# Recognition of a thioredoxin-like protein by a nanobody

The target is a thioredoxin-like protein from Neocallimastigaceae, possibly a single domain of it: MADNTDNQEVLVTLYYSSVSGSYNIKQDQKELENIFYQFKIPYKSVDISLDENSNVKKTLHRENGRLVIPQVFVRDEYKASAEDIRVAIEEANLYGFLGVPEYTIIKSMSSAPGTNLSDLAQ

The starting binder is a nanobody (VHH): QVQLQESGGGLVQAGGSLRLSCTASGRTDDIIQMGWFRQAPGKDREFVAAISWIVGSTDNAGSVKGRFTISRDNAKNTVYLQMNSLKPEDTAVYYCAAAVLPDEKQKTFRIYWGQGTQVTVSS

Co-folded model of the target and the binder:
Amino acid sequence: MADNTDNQEVLVTLYYSSVSGSYNIKQDQKELENIFYQFKIPYKSVDISLDENSNVKKTLHRENGRLVIPQVFVRDEYKASAEDIRVAIEEANLYGFLGVPEYTIIKSMSSAPGTNLSDLAQ
Amino acid sequence: QVQLQESGGGLVQAGGSLRLSCTASGRTDDIIQMGWFRQAPGKDREFVAAISWIVGSTDNAGSVKGRFTISRDNAKNTVYLQMNSLKPEDTAVYYCAAAVLPDEKQKTFRIYWGQGTQVTVSS
């Protein structure tokens, strides 16, 4: 019974801005992309600076009247800021926090003999 | 940073049972998953079972499903592999593994390995 054929649905959307002047926003966006990559969480990205996305931008989460950038939706509902993601990681509960299927990370190393390849590669 | 020590290996007859233990020490706060691999002579390591450290959900290789059970004792920083209905094909060195969160300098998960414990199943 293969669980990898029908469970590739993309549940996570990352809303970001390609034209932000803020260094912190740029860093947060790169950090979230790296996190989703490392945790093997499928996601799609939406650039809110593009004209085609101007209507979507109006529907996004705001705090104190300010648009949160970047922000993460799960199943089309606002879920997290970059800081919320960092907290979930520090609590070792990112998959549970997002409510997405957990990837078995140690399984990714089964093809390599011997020592810890992730240390050697990076 | 993280040290893993396996115990519980040995010689057992086919159809028998064995329980492996793996205790983590050092910087254990960042462990998110632990599990077991095995390697028979001349073969690649293969995944056996894993457990999520906080949530406790498990993942088992198909070849051991229904026969092996992984569990954890958070108070002892220990993961267990209960192996039942053992077959000669289960003969291997069993390695404990732990996945550890990246730190600010390390952008990638780090996997730590134990030294291995021999399991030999005689027919």

The site is largely helical. The target's Ile105, Ile106 and Met109 offer a hydrophobic surface, adjoined by its Gln38, Phe39 and Ile89, while the loop from Glu102 to Thr104 presents polar groups. All three CDRs of the nanobody make contact, as do its framework residues Phe37 and Phe47.

Every structure and binding effect described here is computed, not measured. Residues are numbered sequentially along each chain, without an antibody numbering scheme. Each step is compared with its parent, the best design up to that point.

## Step 1: V55S

For V55S, predicted target affinity is higher than the parent's. Val55 in CDR2 only grazes the target's Asn93, and serine just as lightly touches its Glu102. Elsewhere, the binder's Asp59 gains packing against the target's Met1. A hydroxyl may suit this polar edge better than methyl groups, though the contacts explain little. The substitution is carried forward.

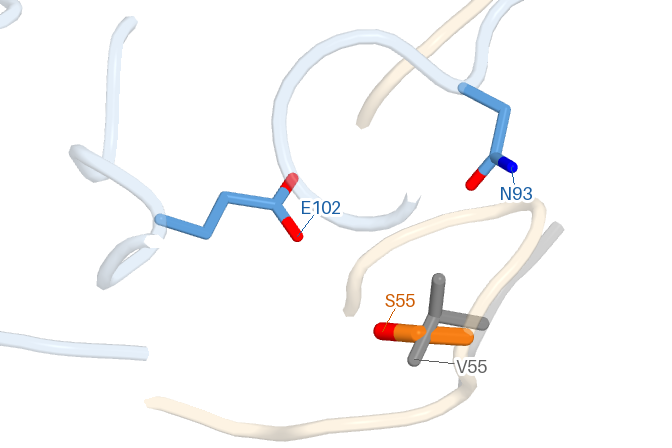
V55S near the target's Asn93 and Glu102, with the old side chain gray, the new one orange and target residues blue. The close-ups each come from a single predicted structure, whose polar contacts are dashed; some don't hold up in repeat predictions, and the text doesn't count them.

## Step 2: S52W

The S52W variant's affinity is estimated to be far below the parent's. Ser52 in CDR2 hydrogen-bonds to the target's Glu102, whereas the tryptophan variant cannot be placed reliably on the target. The indole is probably too large for this position, and serine stays.

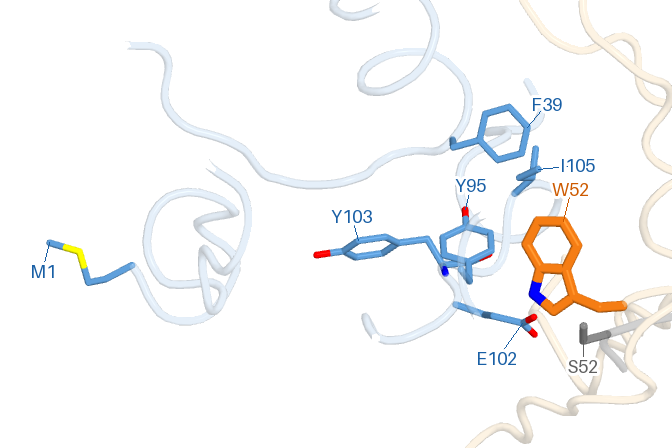
S52W with the target's Tyr95, Glu102, Tyr103 and Ile105.

## Step 3: A97F

Carrying A97F, the binder is predicted to hold the target much more weakly than the parent does. Ala97, at the base of CDR3, lies at the edge of contact with the target's Ile106. Phenylalanine yields no trustworthy complex, suggesting that there is no room here for a ring. Alanine is retained.

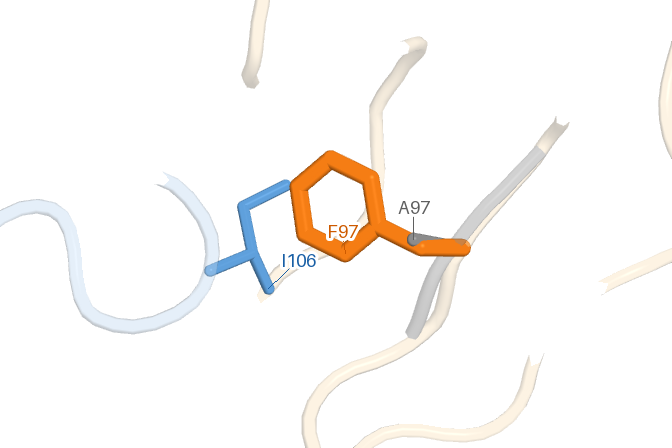
A97F laid onto the parent's pose, beside the target's Ile106.

## Step 4: I54L

With I54L, computed affinity is similar to the parent's. Ile54 in CDR2 packs against the target's Ala92; with leucine, the pose shifts and the contact moves to Asn93. One peripheral contact seems to be traded for another, and the parent stands.

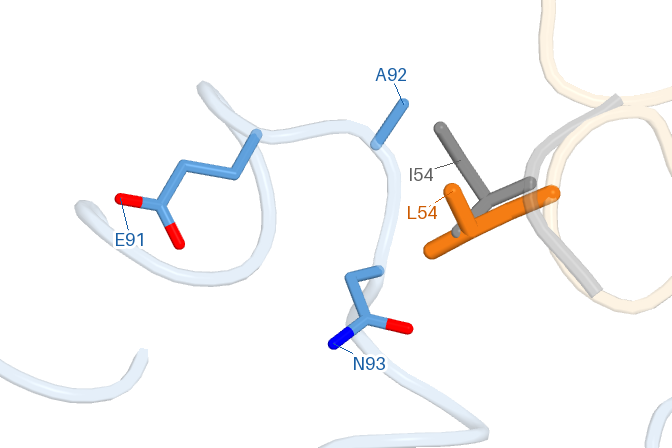
I54L beside the target's Glu91, Ala92 and Asn93.

## Step 5: Q33F

The Q33F variant's estimated affinity falls far short of the parent's. Gln33 in CDR1 hydrogen-bonds to the target's Glu102 and to the backbone of Tyr103 and Ile105, while packing against Met1, Thr104 and Ile105. Phenylalanine lacks the amide that donates and accepts these bonds, which may be why no dependable binding mode emerges. Glutamine stays.

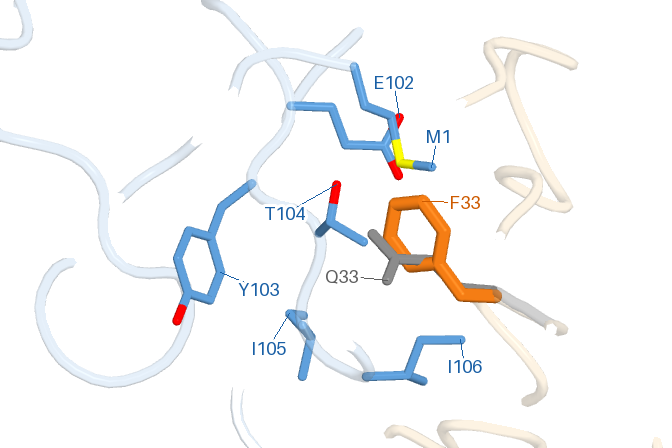
Q33F laid onto the parent's pose, with the target's Glu102 through Ile106.

## Step 6: F109M

Carrying F109M, the binder forms a stronger predicted interaction than the parent. Phe109 in CDR3 packs against the target's Gln38, Phe39 and Ile105. Methionine keeps these partners and adds a hydrogen bond from its own backbone to Gln38. The flexible side chain plausibly fills the hydrophobic space while letting the loop settle into bonding position. This variant becomes the parent.

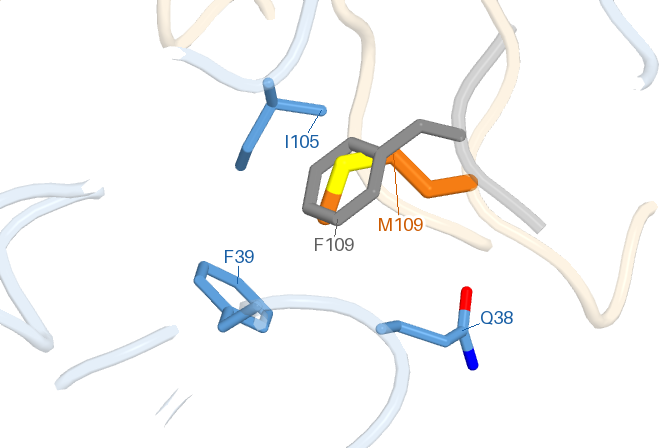
F109M among the target's Gln38, Phe39 and Ile105.

## Step 7: K107Q

For K107Q, modelled affinity is about level with the parent's. The binder's Lys107, in CDR3, brushes the target's Gln38, while glutamine hydrogen-bonds through its backbone to Asn34 and Gln38. The new bonds bring no evident gain, perhaps because they replace bonds to water. Lysine remains.

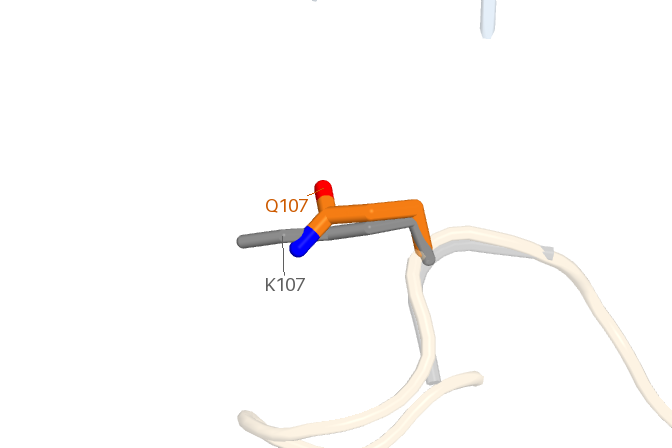
K107Q, with no target residue close enough to be drawn.

## Step 8: Q33V and G35A

The affinity of the Q33V and G35A variant is estimated to be much lower than the parent's. In CDR1, Val33 packs against the target's Tyr103 and Ile106 but makes none of glutamine's hydrogen bonds. Ala35 packs against Ile106, which glycine hardly reached.

The pose shifts. The binder's Ile32 gains the target's Tyr95 and Glu102, and Asp59 gains Tyr103, but framework Phe37 and Phe47 both leave Ile106, and Phe47 also leaves Thr104. Losing the amide is a likely cause, as in step 5, although crowding by Ala35 may contribute. Neither substitution is kept.

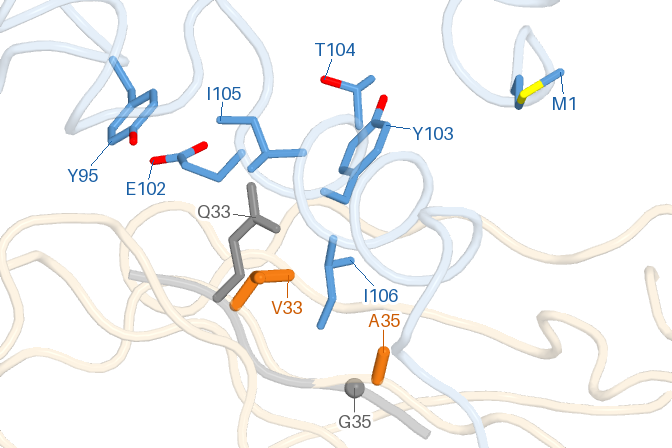
Q33V and G35A with the target's Glu102 through Ile106.

## Step 9: Q33F and A50F

Carrying Q33F and A50F, the binder is expected to interact far more weakly than the parent. Gln33's polar bonds and the packing of CDR2's Ala50 against the target's Ile106 give way to an unreliable model. Q33F had this effect alone, so the pair says little about position 50. Both are discarded.

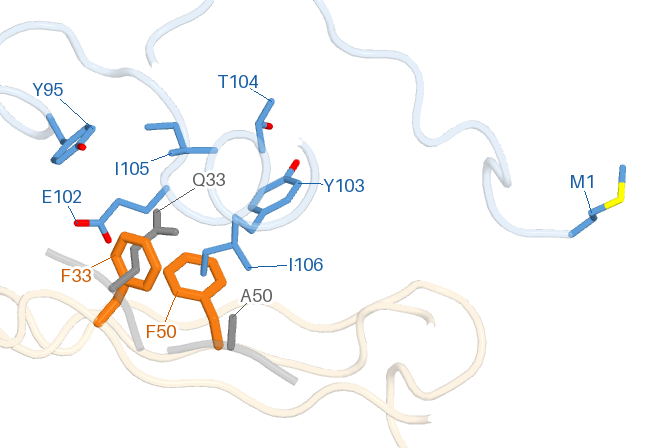
Q33F and A50F with the target's Glu102, Tyr103, Thr104 and Ile106.

## Step 10: I111L

With I111L, predicted affinity is close to the parent's. At this CDR3 position, both isomers pack against the target's Ile106 and Met109, so the surface appears to accept either shape. The binder's Ser57 also gains a hydrogen bond to the backbone of the target's Met1, without clear benefit. The parent is unchanged.

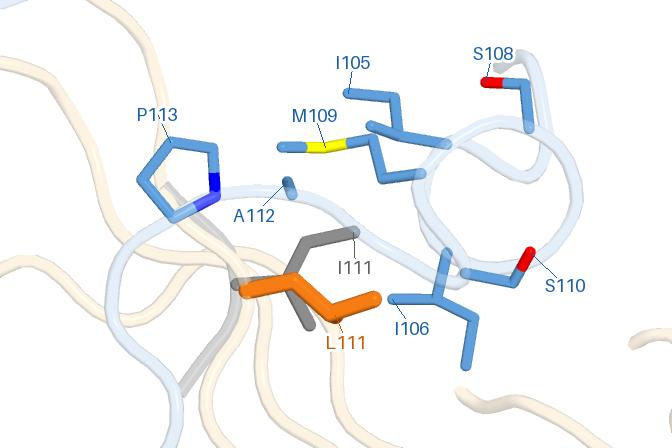
I111L beside the target's Ile105, Ile106 and Met109.

## Step 11: P102E and I111L

The affinity of the P102E and I111L variant is estimated to be far higher than the parent's. The binder's Pro102, in CDR3, skims the target's Gln38, and the glutamate replacing it has no stable target contact. Leu111 keeps the target's Met109 but not Ile106. The pose shifts, and the binder's Lys107 now packs against the target's Ile35 and Ile89, with a backbone hydrogen bond to Asn34.

Since I111L alone made little difference, the gain points to P102E, by itself or together with the leucine. Removing proline's ring may free CDR3 to seat Lys107, whose long aliphatic stem suits the isoleucines. Both substitutions enter the parent.

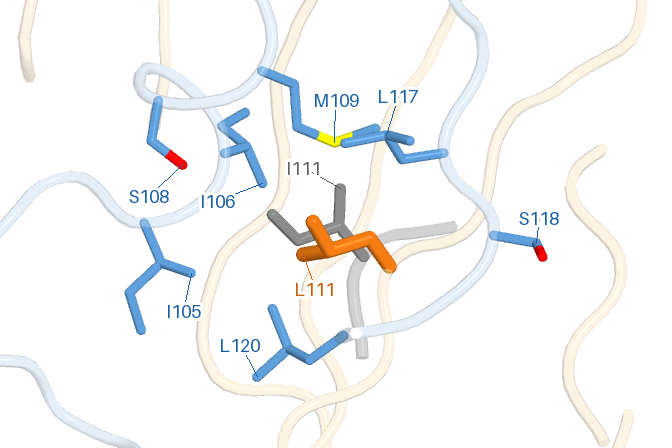
I111L with the target's Ile105, Ile106, Met109 and Leu117.

## Step 12: A50Y

Carrying A50Y, the binder forms a weaker predicted interaction than the parent. Tyrosine keeps alanine's contact with the target's Ile106 and adds Thr104. However, the binder's Phe47 loses Ile106, and Asp59 loses both its hydrogen bond and its packing with Thr104. The ring appears to displace useful neighbours, and alanine stays.

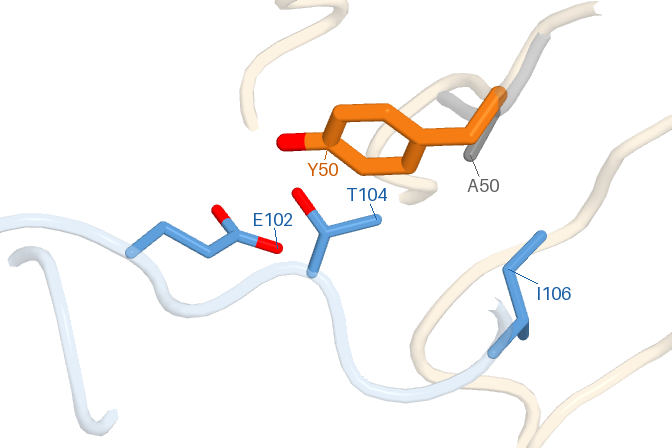
A50Y beside the target's Glu102, Thr104 and Ile106.

## Step 13: L111Q

For L111Q, computed affinity is lower than the parent's. Glutamine keeps leucine's contact with the target's Met109, packs against Ile106 and hydrogen-bonds to the Ile106 backbone. Meanwhile, the binder's Gln33 loses its bond to the target's Glu102. That loss, with the cost of stripping water from an amide on a hydrophobic surface, may outweigh the additions. Leucine is retained.

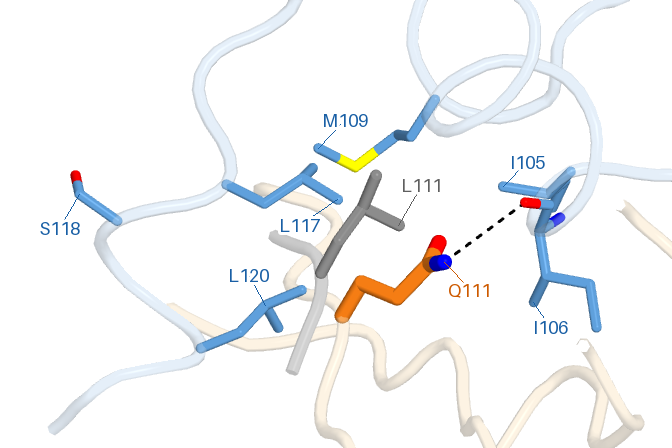
L111Q with the target's Ile105, Ile106 and Met109.

## Step 14: S57T and A99I

The S57T and A99I variant's affinity is estimated to be below the parent's. In CDR2, threonine grazes the target's Glu102 just as serine does. In CDR3, Ile99 extends alanine's contact with Ile105 to the target's Ile106 and Met109. The pose shifts: the binder's Trp113 reaches the target's Pro113, but Phe47 and Ala50 lose Ile106. The added bulk may wedge the surfaces apart, though neither substitution is tested alone. Both are dropped.

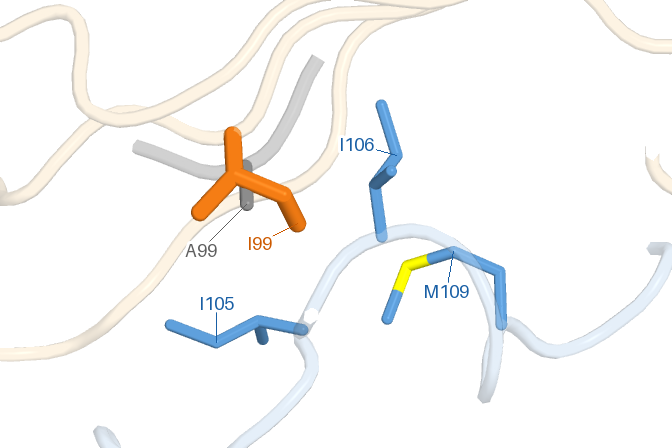
A99I against the target's Ile105, Ile106 and Met109.

## Step 15: L101I

Carrying L101I, the binder is predicted to grip the target far more weakly than the parent does. Both isomers pack against the target's Phe39. The binder's Gln106 gains a backbone hydrogen bond to the target's Asn34, while its Lys107 loses the target's Ile89. Branching next to the backbone may disturb CDR3, but these modest changes do not explain so large a drop. Leucine stays.

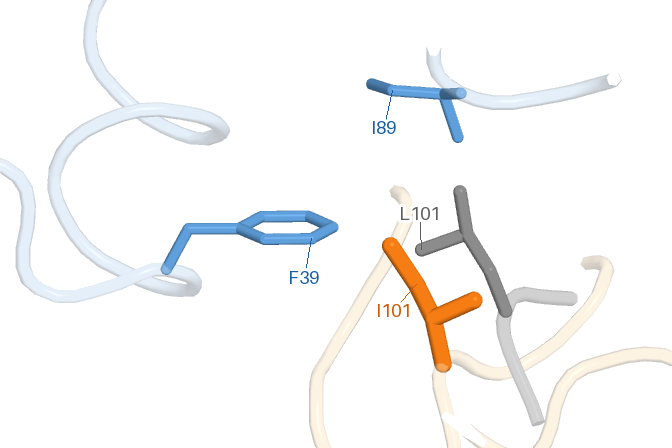
L101I beside the target's Phe39 and Ile89.

## Step 16: T108P

With T108P, modelled affinity is lower than the parent's. Threonine and proline each only brush the target's Gln38, but the binder's adjacent Lys107 loses its hold on Asn34, Ile35 and Ile89. Proline probably restricts the backbone and undoes the arrangement gained in step 11. Threonine remains.

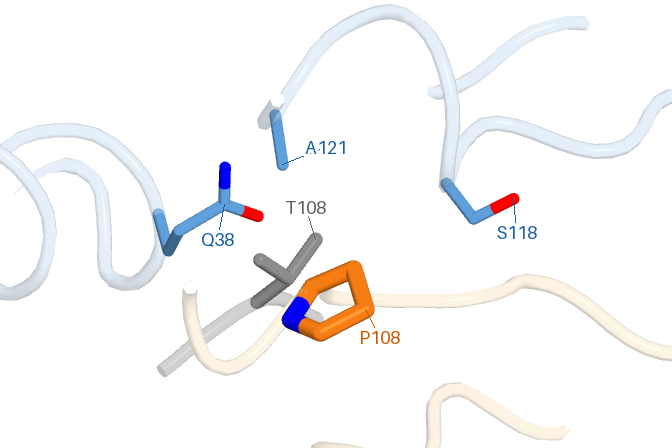
T108P with the target's Gln38, Ser118 and Ala121.

## Step 17: I32P

The I32P variant's estimated affinity is lower than the parent's. Ile32 in CDR1 now packs against the target's Phe39, whereas proline finds no lasting contact. The neighbouring Gln33 also loses its bond to the target's Glu102, suggesting that proline both removes packing and distorts the loop. Isoleucine is kept.

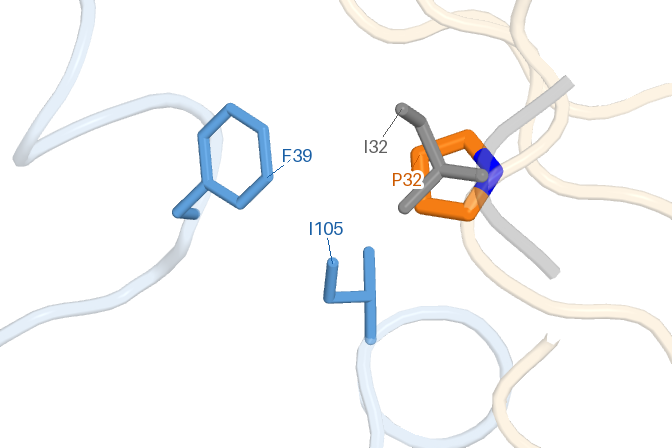
I32P near the target's Phe39 and Ile105.

## The resulting design

The best design overall comes from step 11 and carries V55S, P102E, F109M and I111L. Its interface is modelled with confidence, and its predicted affinity is far above that of the starting binder.

Final sequence: QVQLQESGGGLVQAGGSLRLSCTASGRTDDIIQMGWFRQAPGKDREFVAAISWISGSTDNAGSVKGRFTISRDNAKNTVYLQMNSLKPEDTAVYYCAAAVLEDEKQKTMRLYWGQGTQVTVSS

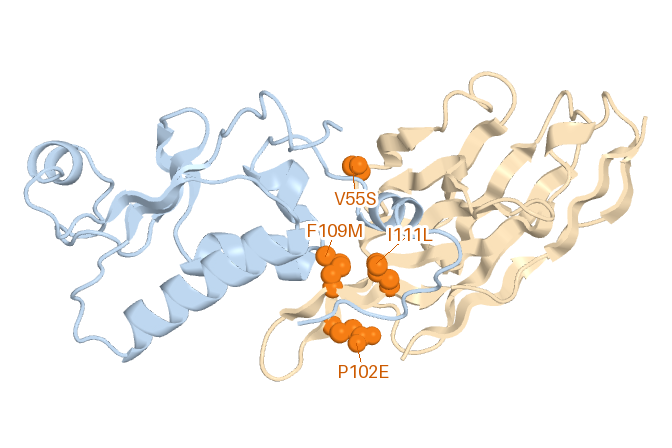
The whole final complex, with the target pale blue, the binder pale orange and side chains that differ from the start as orange spheres.

## What the target asks of a binder

Along the target's Glu102 to Lys107, the predictions favor precisely placed polar groups. The binder's Gln33 bonds to Glu102 and the nearby backbone, Ser52 to Glu102, and Asp59 to Thr104, with a salt bridge to the target's Lys107. Serine is preferred to valine at binder position 55.

Over the target's Ile105 and Ile106, they favor keeping the binder's Phe37 and Phe47 in contact, with small residues at positions 50, 97 and probably 99. The target's Phe39 is served by the binder's Ile32, Leu101 and Met109, and leucine is strongly preferred to isoleucine at 101. Position 111 accepts either isomer against the target's Met109. The favored CDR3 has glutamate in place of proline at 102 and brings its Lys107 onto the target's Asn34, Ile35 and Ile89.

The predictions disfavor hydrophobic replacements for Gln33, aromatic rings at binder positions 50, 52 and 97, glutamine at 111, and proline at 32 or 108. Extra contacts at a substituted position bring no predicted benefit here when its neighbours lose theirs.